Engineer: An arginine sits between two tyrosines on a helix of our target, an ArnR1-like winged helix-turn-helix domain-containing protein from Nitrososphaeria.

The target sequence is MAAVIRSQRSESKVKAKGYRTHYDCVYDALLYLKNQPIPLTKYRISTNKHTLTSLLSNQFIKPVTNKNLILNSEYTDVPHYTISPKGIEYIKRYESLKQLFTD

The starting minibinder is MSRRRRRLRRLREVIMRYFTNMSDAQFEVLLTLFGPYLRKINESGDGDDFSDEEYREAIELIVRIAQNEDESLDYVFDFARRILRR

The predicted pose of the binder on its target:
Amino acid sequence: MAAVIRSQRSESKVKAKGYRTHYDCVYDALLYLKNQPIPLTKYRISTNKHTLTSLLSNQFIKPVTNKNLILNSEYTDVPHYTISPKGIEYIKRYESLKQLFTD
Amino acid sequence: MSRRRRRLRRLREVIMRYFTNMSDAQFEVLLTLFGPYLRKINESGDGDDFSDEEYREAIELIVRIAQNEDESLDYVFDFARRILRR
């Protein structure tokens, strides 16, 4: 039986942390999806489970119902997604806030 | 990262945490009335920090705006008057 060793970053130093927050990851995924010419499967939008869960639960991405939009996809039997109006608004609000917190 | 920069990043993170539950009106109030305060703190770079009380007040106001609709506007106005008054 292989033991999986998972090191947890110390969270007792509340302020010390990574350069990307969850909200940064959501933004990056939405911006990438918005810039694609075709709908994408969810793992092409993001490989991060927490990001995907947030995108779906907040309805920032929506499934494509018109299969003509995915006829040339190699995964036509798998759900494909586009950015929703709420996802577009997330991008806009994120960028507006970023301008207030320069540097 | 300086304490001031960590606190500013944390304020942004708190805003984005509650963003999905804010109406467009609440978000506009946040940017319009609370934004000048945030910009003033961000641009006061010769001071290393804003005070601990200012930081706690900013966090509390963001949460109240996100959790309360019309009552949050009164708190934002009161906060802005205190800070901008000198």

Analyst: All structures and outcomes here are predictions, and none is an experimental measurement.

Engineer: What about mutating the binder's methionine 16 to asparagine in helix 1, and leucine 31 to alanine in helix 2?

Analyst: The starting binder has no reliable placement, so their contacts are unknown. The pair is expected to hurt. Placement stays uncertain, leaving no structural explanation.

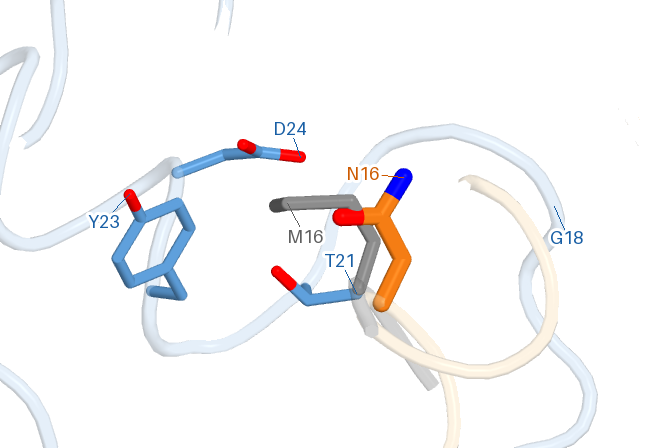
Methionine 16 to asparagine near target Thr21 and Tyr23, old binder overlaid on the new pose, with old side chain gray, new orange and target residues blue. The close-ups each come from a single predicted structure, whose polar contacts are dashed; the text counts only contacts that most of the models share.

Engineer: And phenylalanine 27 to leucine, in helix 2?

Analyst: Its partners are also unknown. This is expected to hurt, and without a dependable pose the cause is unclear.

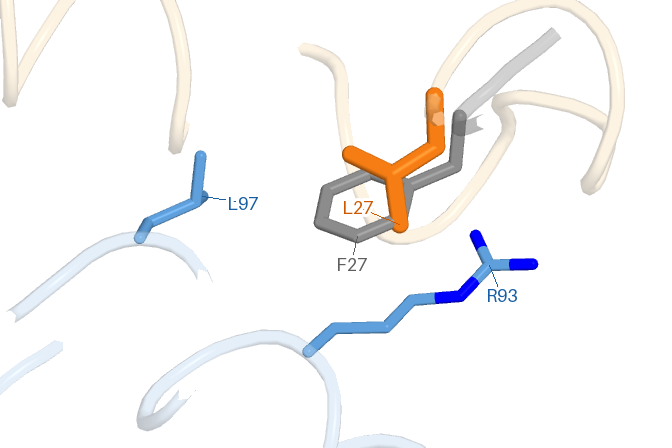
Phenylalanine 27 to leucine, near target Arg93 and Leu97.

Engineer: Arginine 12 to threonine, in helix 1?

Analyst: From the same uncertain start, this is expected to help greatly and becomes the current lead. The binder now settles, with Thr12 against target Leu97 and Phe101. A short, uncharged side chain probably suits that hydrophobic patch better.

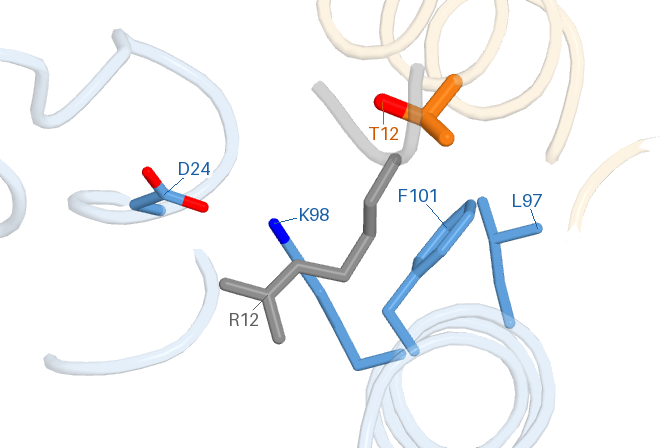
Arginine 12 to threonine, near target Leu97 and Phe101.

Engineer: On that lead, methionine 16 to leucine with asparagine 42 to alanine?

Analyst: Met16 touches target Tyr23, Tyr94 and Leu97, while Asn42 in helix 2 meets target Phe101. Together the mutations are expected to hurt badly. The pose becomes unreliable, and either could be responsible.

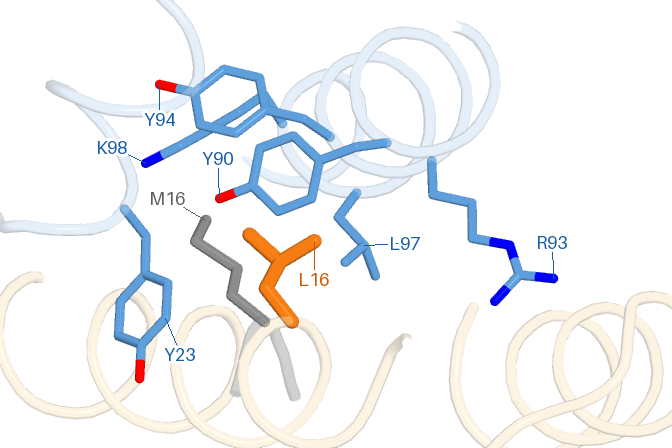
Methionine 16 to leucine, near target Tyr23, Tyr94 and Leu97.

Engineer: And methionine 16 to leucine alone?

Analyst: Changing just that contact is also expected to hurt badly. The pose is again lost, perhaps because branched leucine fits this lead less readily than flexible methionine.

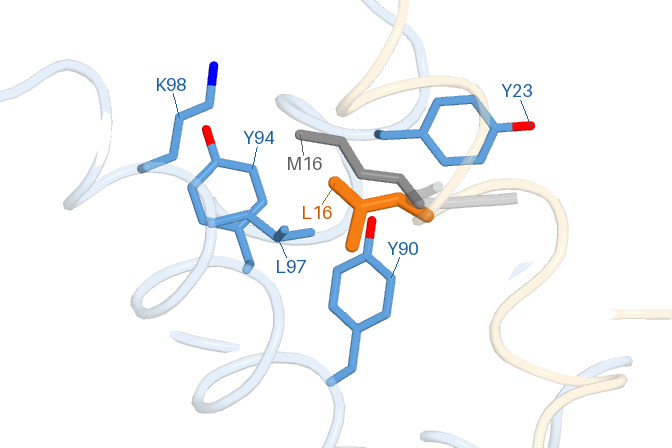
Methionine 16 to leucine, beside target Tyr23, Tyr90 and Tyr94.

Engineer: Leucine 31 to phenylalanine, with asparagine 42 to valine?

Analyst: The originals touch target Leu97 and Phe101, respectively. This design is expected to hurt severely. No dependable placement remains; crowding by the ring is possible, but neither mutation is isolated.

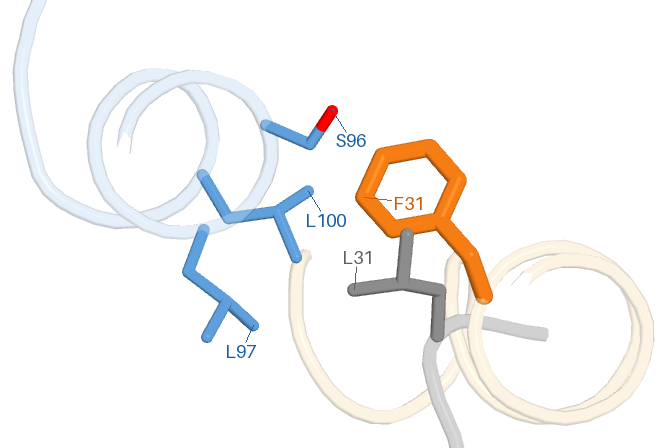
Leucine 31 to phenylalanine, near target Ser96, Leu97 and Leu100.

Engineer: Glycine 35 to serine?

Analyst: Gly35, in helix 2, only grazes target Leu100. Serine is expected to hurt greatly. The pose turns uncertain, suggesting little room for a side chain.

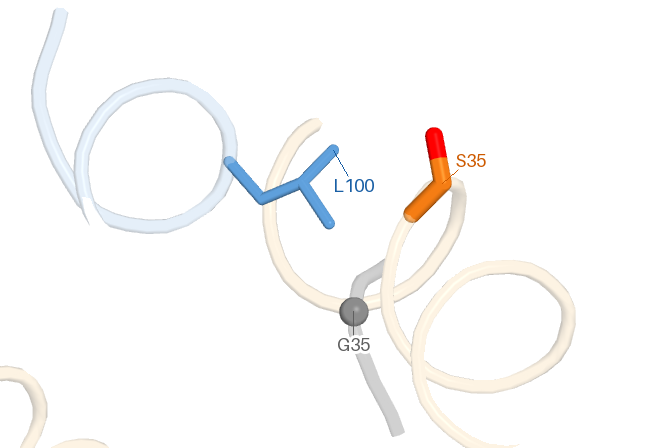
Glycine 35 to serine, near target Leu100.

Engineer: Further along that helix, leucine 38 to histidine?

Analyst: Leu38 rests against target Phe101, and replacing it is expected to hurt. Histidine touches target Leu100 and Phe101 and hydrogen-bonds to the Leu100 backbone, but binder Asn42 loses Phe101. The new bond may not repay burying a polar ring.

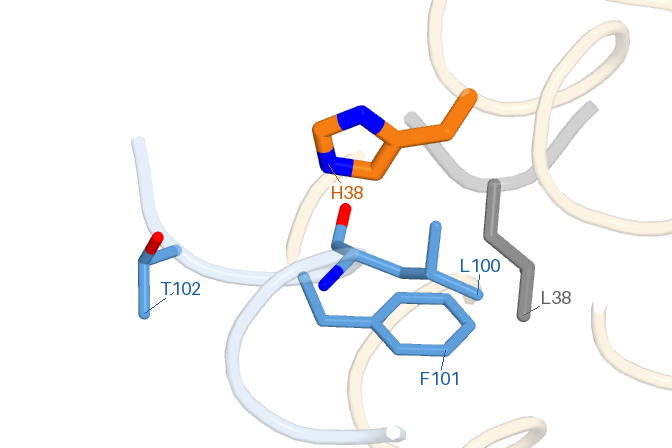
Leucine 38 to histidine, near target Leu100 and Phe101.

Engineer: What does phenylalanine 19 to methionine do?

Analyst: Phe19, in helix 1, contacts target Tyr90, Arg93, Tyr94 and Leu97, with a backbone hydrogen bond to Arg93. The mutation is expected to help and joins the current lead. Methionine keeps all but Leu97, while binder Thr20 gains target Lys86 and Tyr90. Flexibility may let the helix end settle closer.

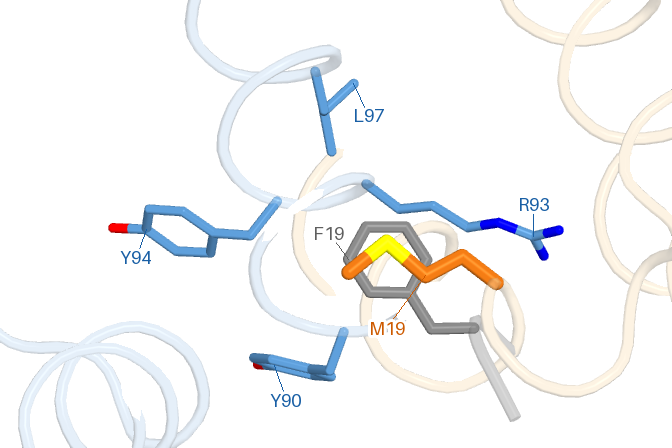
Phenylalanine 19 to methionine, near target Tyr90, Arg93 and Tyr94.

Engineer: Then methionine 19 to glutamate?

Analyst: Met19 lies against those two tyrosines and the arginine. Glutamate is expected to hurt. It forms a salt bridge with target Arg93 but loses Tyr94, and binder Thr20 loses its added contacts. Hydrophobic packing seems worth more here than charge pairing.

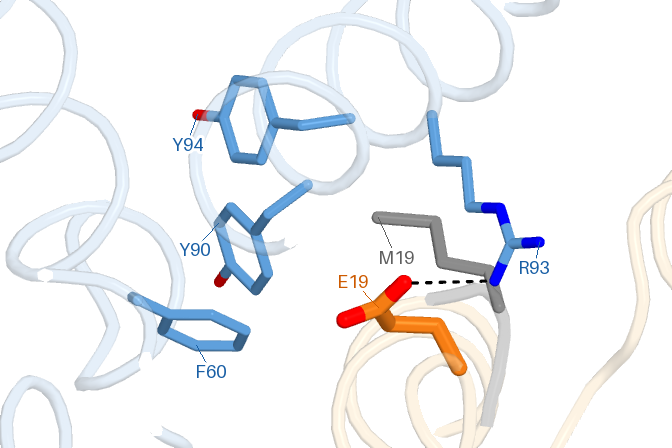
Methionine 19 to glutamate, near target Tyr90, Arg93 and Tyr94.

Engineer: Leucine 31 to tryptophan, plus glycine 35 to aspartate?

Analyst: Leu31 meets target Leu97, and Gly35 brushes target Leu100. The combination is expected to hurt severely. The binder has no trustworthy placement, possibly because of added bulk, charge or both.

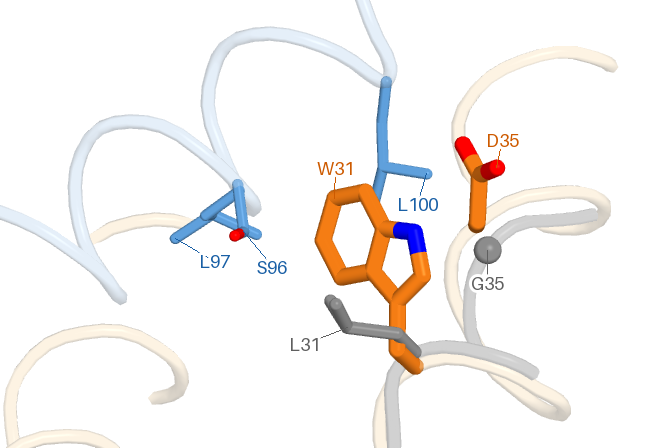
Leucine 31 to tryptophan and glycine 35 to aspartate, overlaid on the earlier pose near target Ser96, Leu97 and Leu100.

Engineer: Leucine 8 to threonine?

Analyst: Leu8, in helix 1, lightly touches target Phe101. This is expected to hurt. Thr8 has no lasting contact and the pose shifts, separating binder Ile15 from target Leu97 and binder Met16 from target Tyr94, despite gains elsewhere. Leucine may keep the helix aligned.

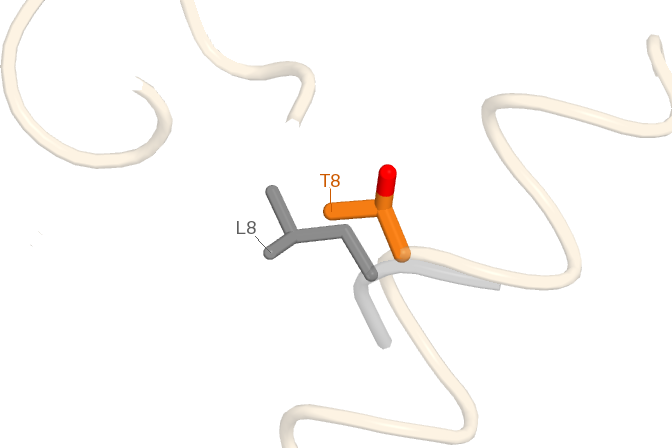
Leucine 8 to threonine, with the old binder overlaid on the new pose.

Engineer: How about methionine 16 to leucine with threonine 20 to methionine?

Analyst: Met16 now touches target Tyr23, Tyr94, Leu97 and Lys98; Thr20, a turn along, touches target Phe60, Lys86 and Tyr90. The pair is expected to help and becomes the current lead. Leu16 drops Lys98, while Met20 adds target Glu89. Longer reach at 20 may compensate for leucine, but position 19 has also changed since leucine appeared alone, so the credit is uncertain.

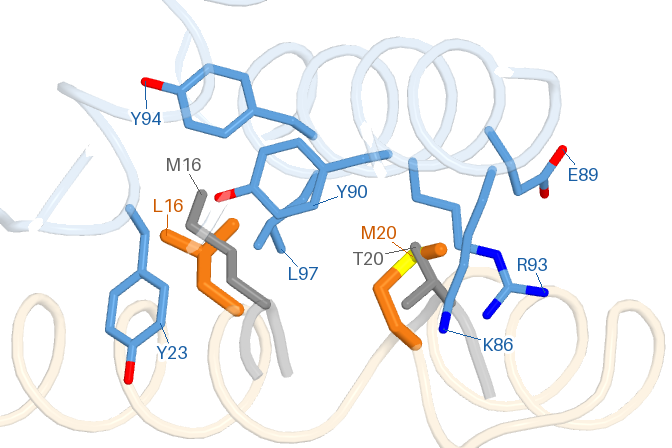
Threonine 20 to methionine and methionine 16 to leucine, near target Tyr23, Glu89, Tyr90 and Tyr94.

Engineer: Glutamate 43 to alanine, in helix 2?

Analyst: Glu43 has no consistent target partner, and essentially no change is expected. Alanine finds none either, which probably explains it. The lead stays.

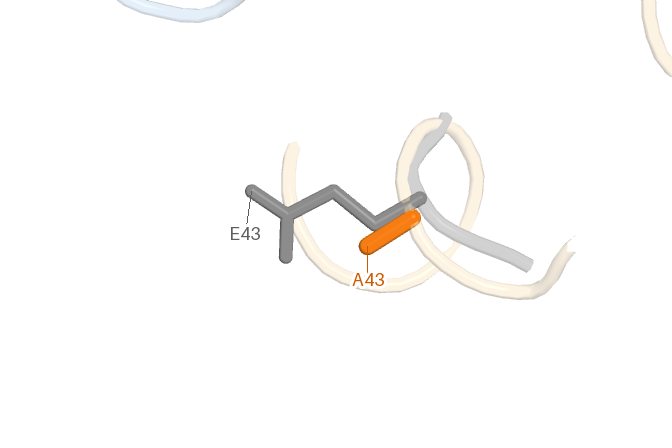
Glutamate 43 to alanine, with no target residue nearby.

Engineer: Leucine 84 to arginine, in helix 4?

Analyst: Leu84 lies off the interface. The mutation is expected neither to help nor to hurt, and is not kept. Arginine likewise makes no stable target contact.

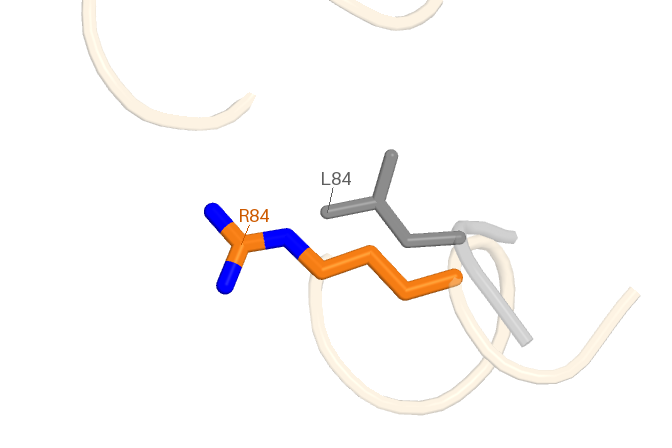
Leucine 84 to arginine, with no target residue nearby.

Engineer: Arginine 17 to lysine, with arginine 82 to glutamate?

Analyst: Arg17, in helix 1, leans on target Tyr23; Arg82, in helix 4, has no regular target partner. The pair is expected to hurt. Lys17 keeps Tyr23 and Glu82 stays clear, but binder Leu31 loses target Ser96. This design cannot separate their effects.

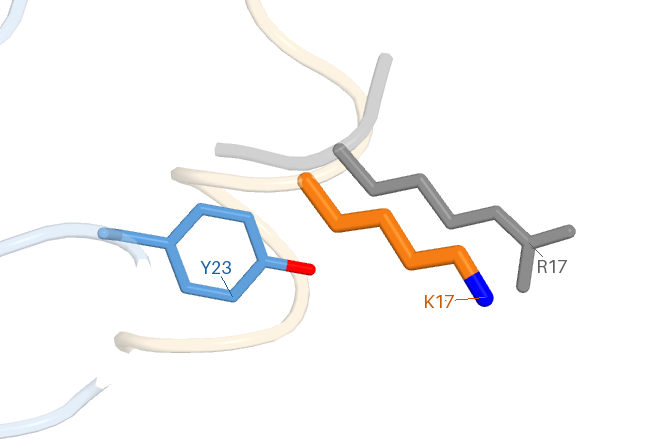
Arginine 17 to lysine, near target Tyr23.

Engineer: And arginine 82 to glutamate alone?

Analyst: Although Arg82 is off the interface, this is expected to hurt, so it could account for the pair's result. Glu82 gains no target partner, and the contacts do not explain the loss.

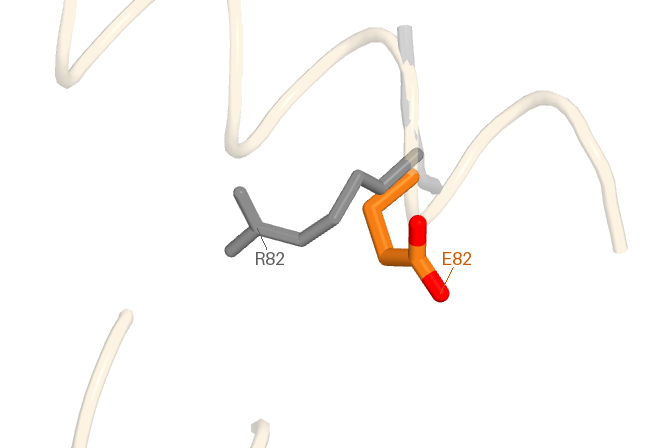
Arginine 82 to glutamate, with no target residue nearby.

Engineer: Which design is best overall?

Analyst: The current lead, carrying arginine 12 to threonine, methionine 16 to leucine, phenylalanine 19 to methionine and threonine 20 to methionine. Together they are expected to help greatly over the start, with a confidently predicted interface.

Its sequence is MSRRRRRLRRLTEVILRYMMNMSDAQFEVLLTLFGPYLRKINESGDGDDFSDEEYREAIELIVRIAQNEDESLDYVFDFARRILRR

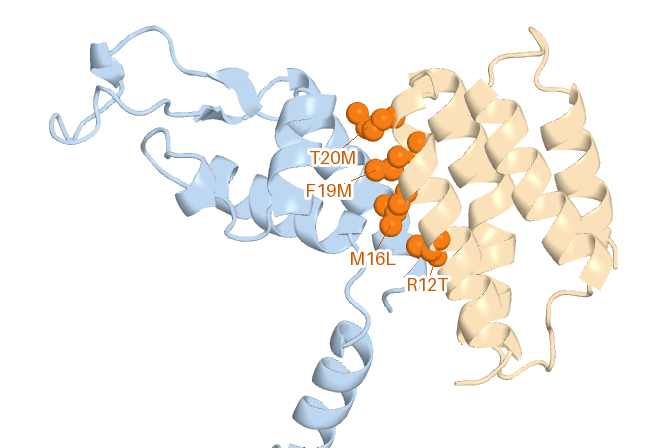
The whole final complex, target pale blue and binder pale orange, with side chains that differ from the start as orange spheres.

Engineer: What does this target want from a binder?

Analyst: The predictions favor largely uncharged packing along binder helix 1. That means compact Thr12 against target Leu97, flexible Met19 against target Tyr90, Arg93 and Tyr94, and Met20 reaching target Phe60 and Glu89. Binder position 16 suits a hydrophobic side chain, with leucine favored only alongside both methionines. Target Arg93 also takes backbone hydrogen bonds from binder Met19 and Met22, and a salt bridge from binder Asp24.

Around target Leu97, Leu100 and Phe101, they favor keeping the binder's leucines at 8, 31 and 38 and its glycine at 35. Binder Phe27 and Arg82 are also worth retaining. They disfavor arginine at 12, glutamate at 19, polar replacements at 8 or 38 and, less certainly, large rings at 31.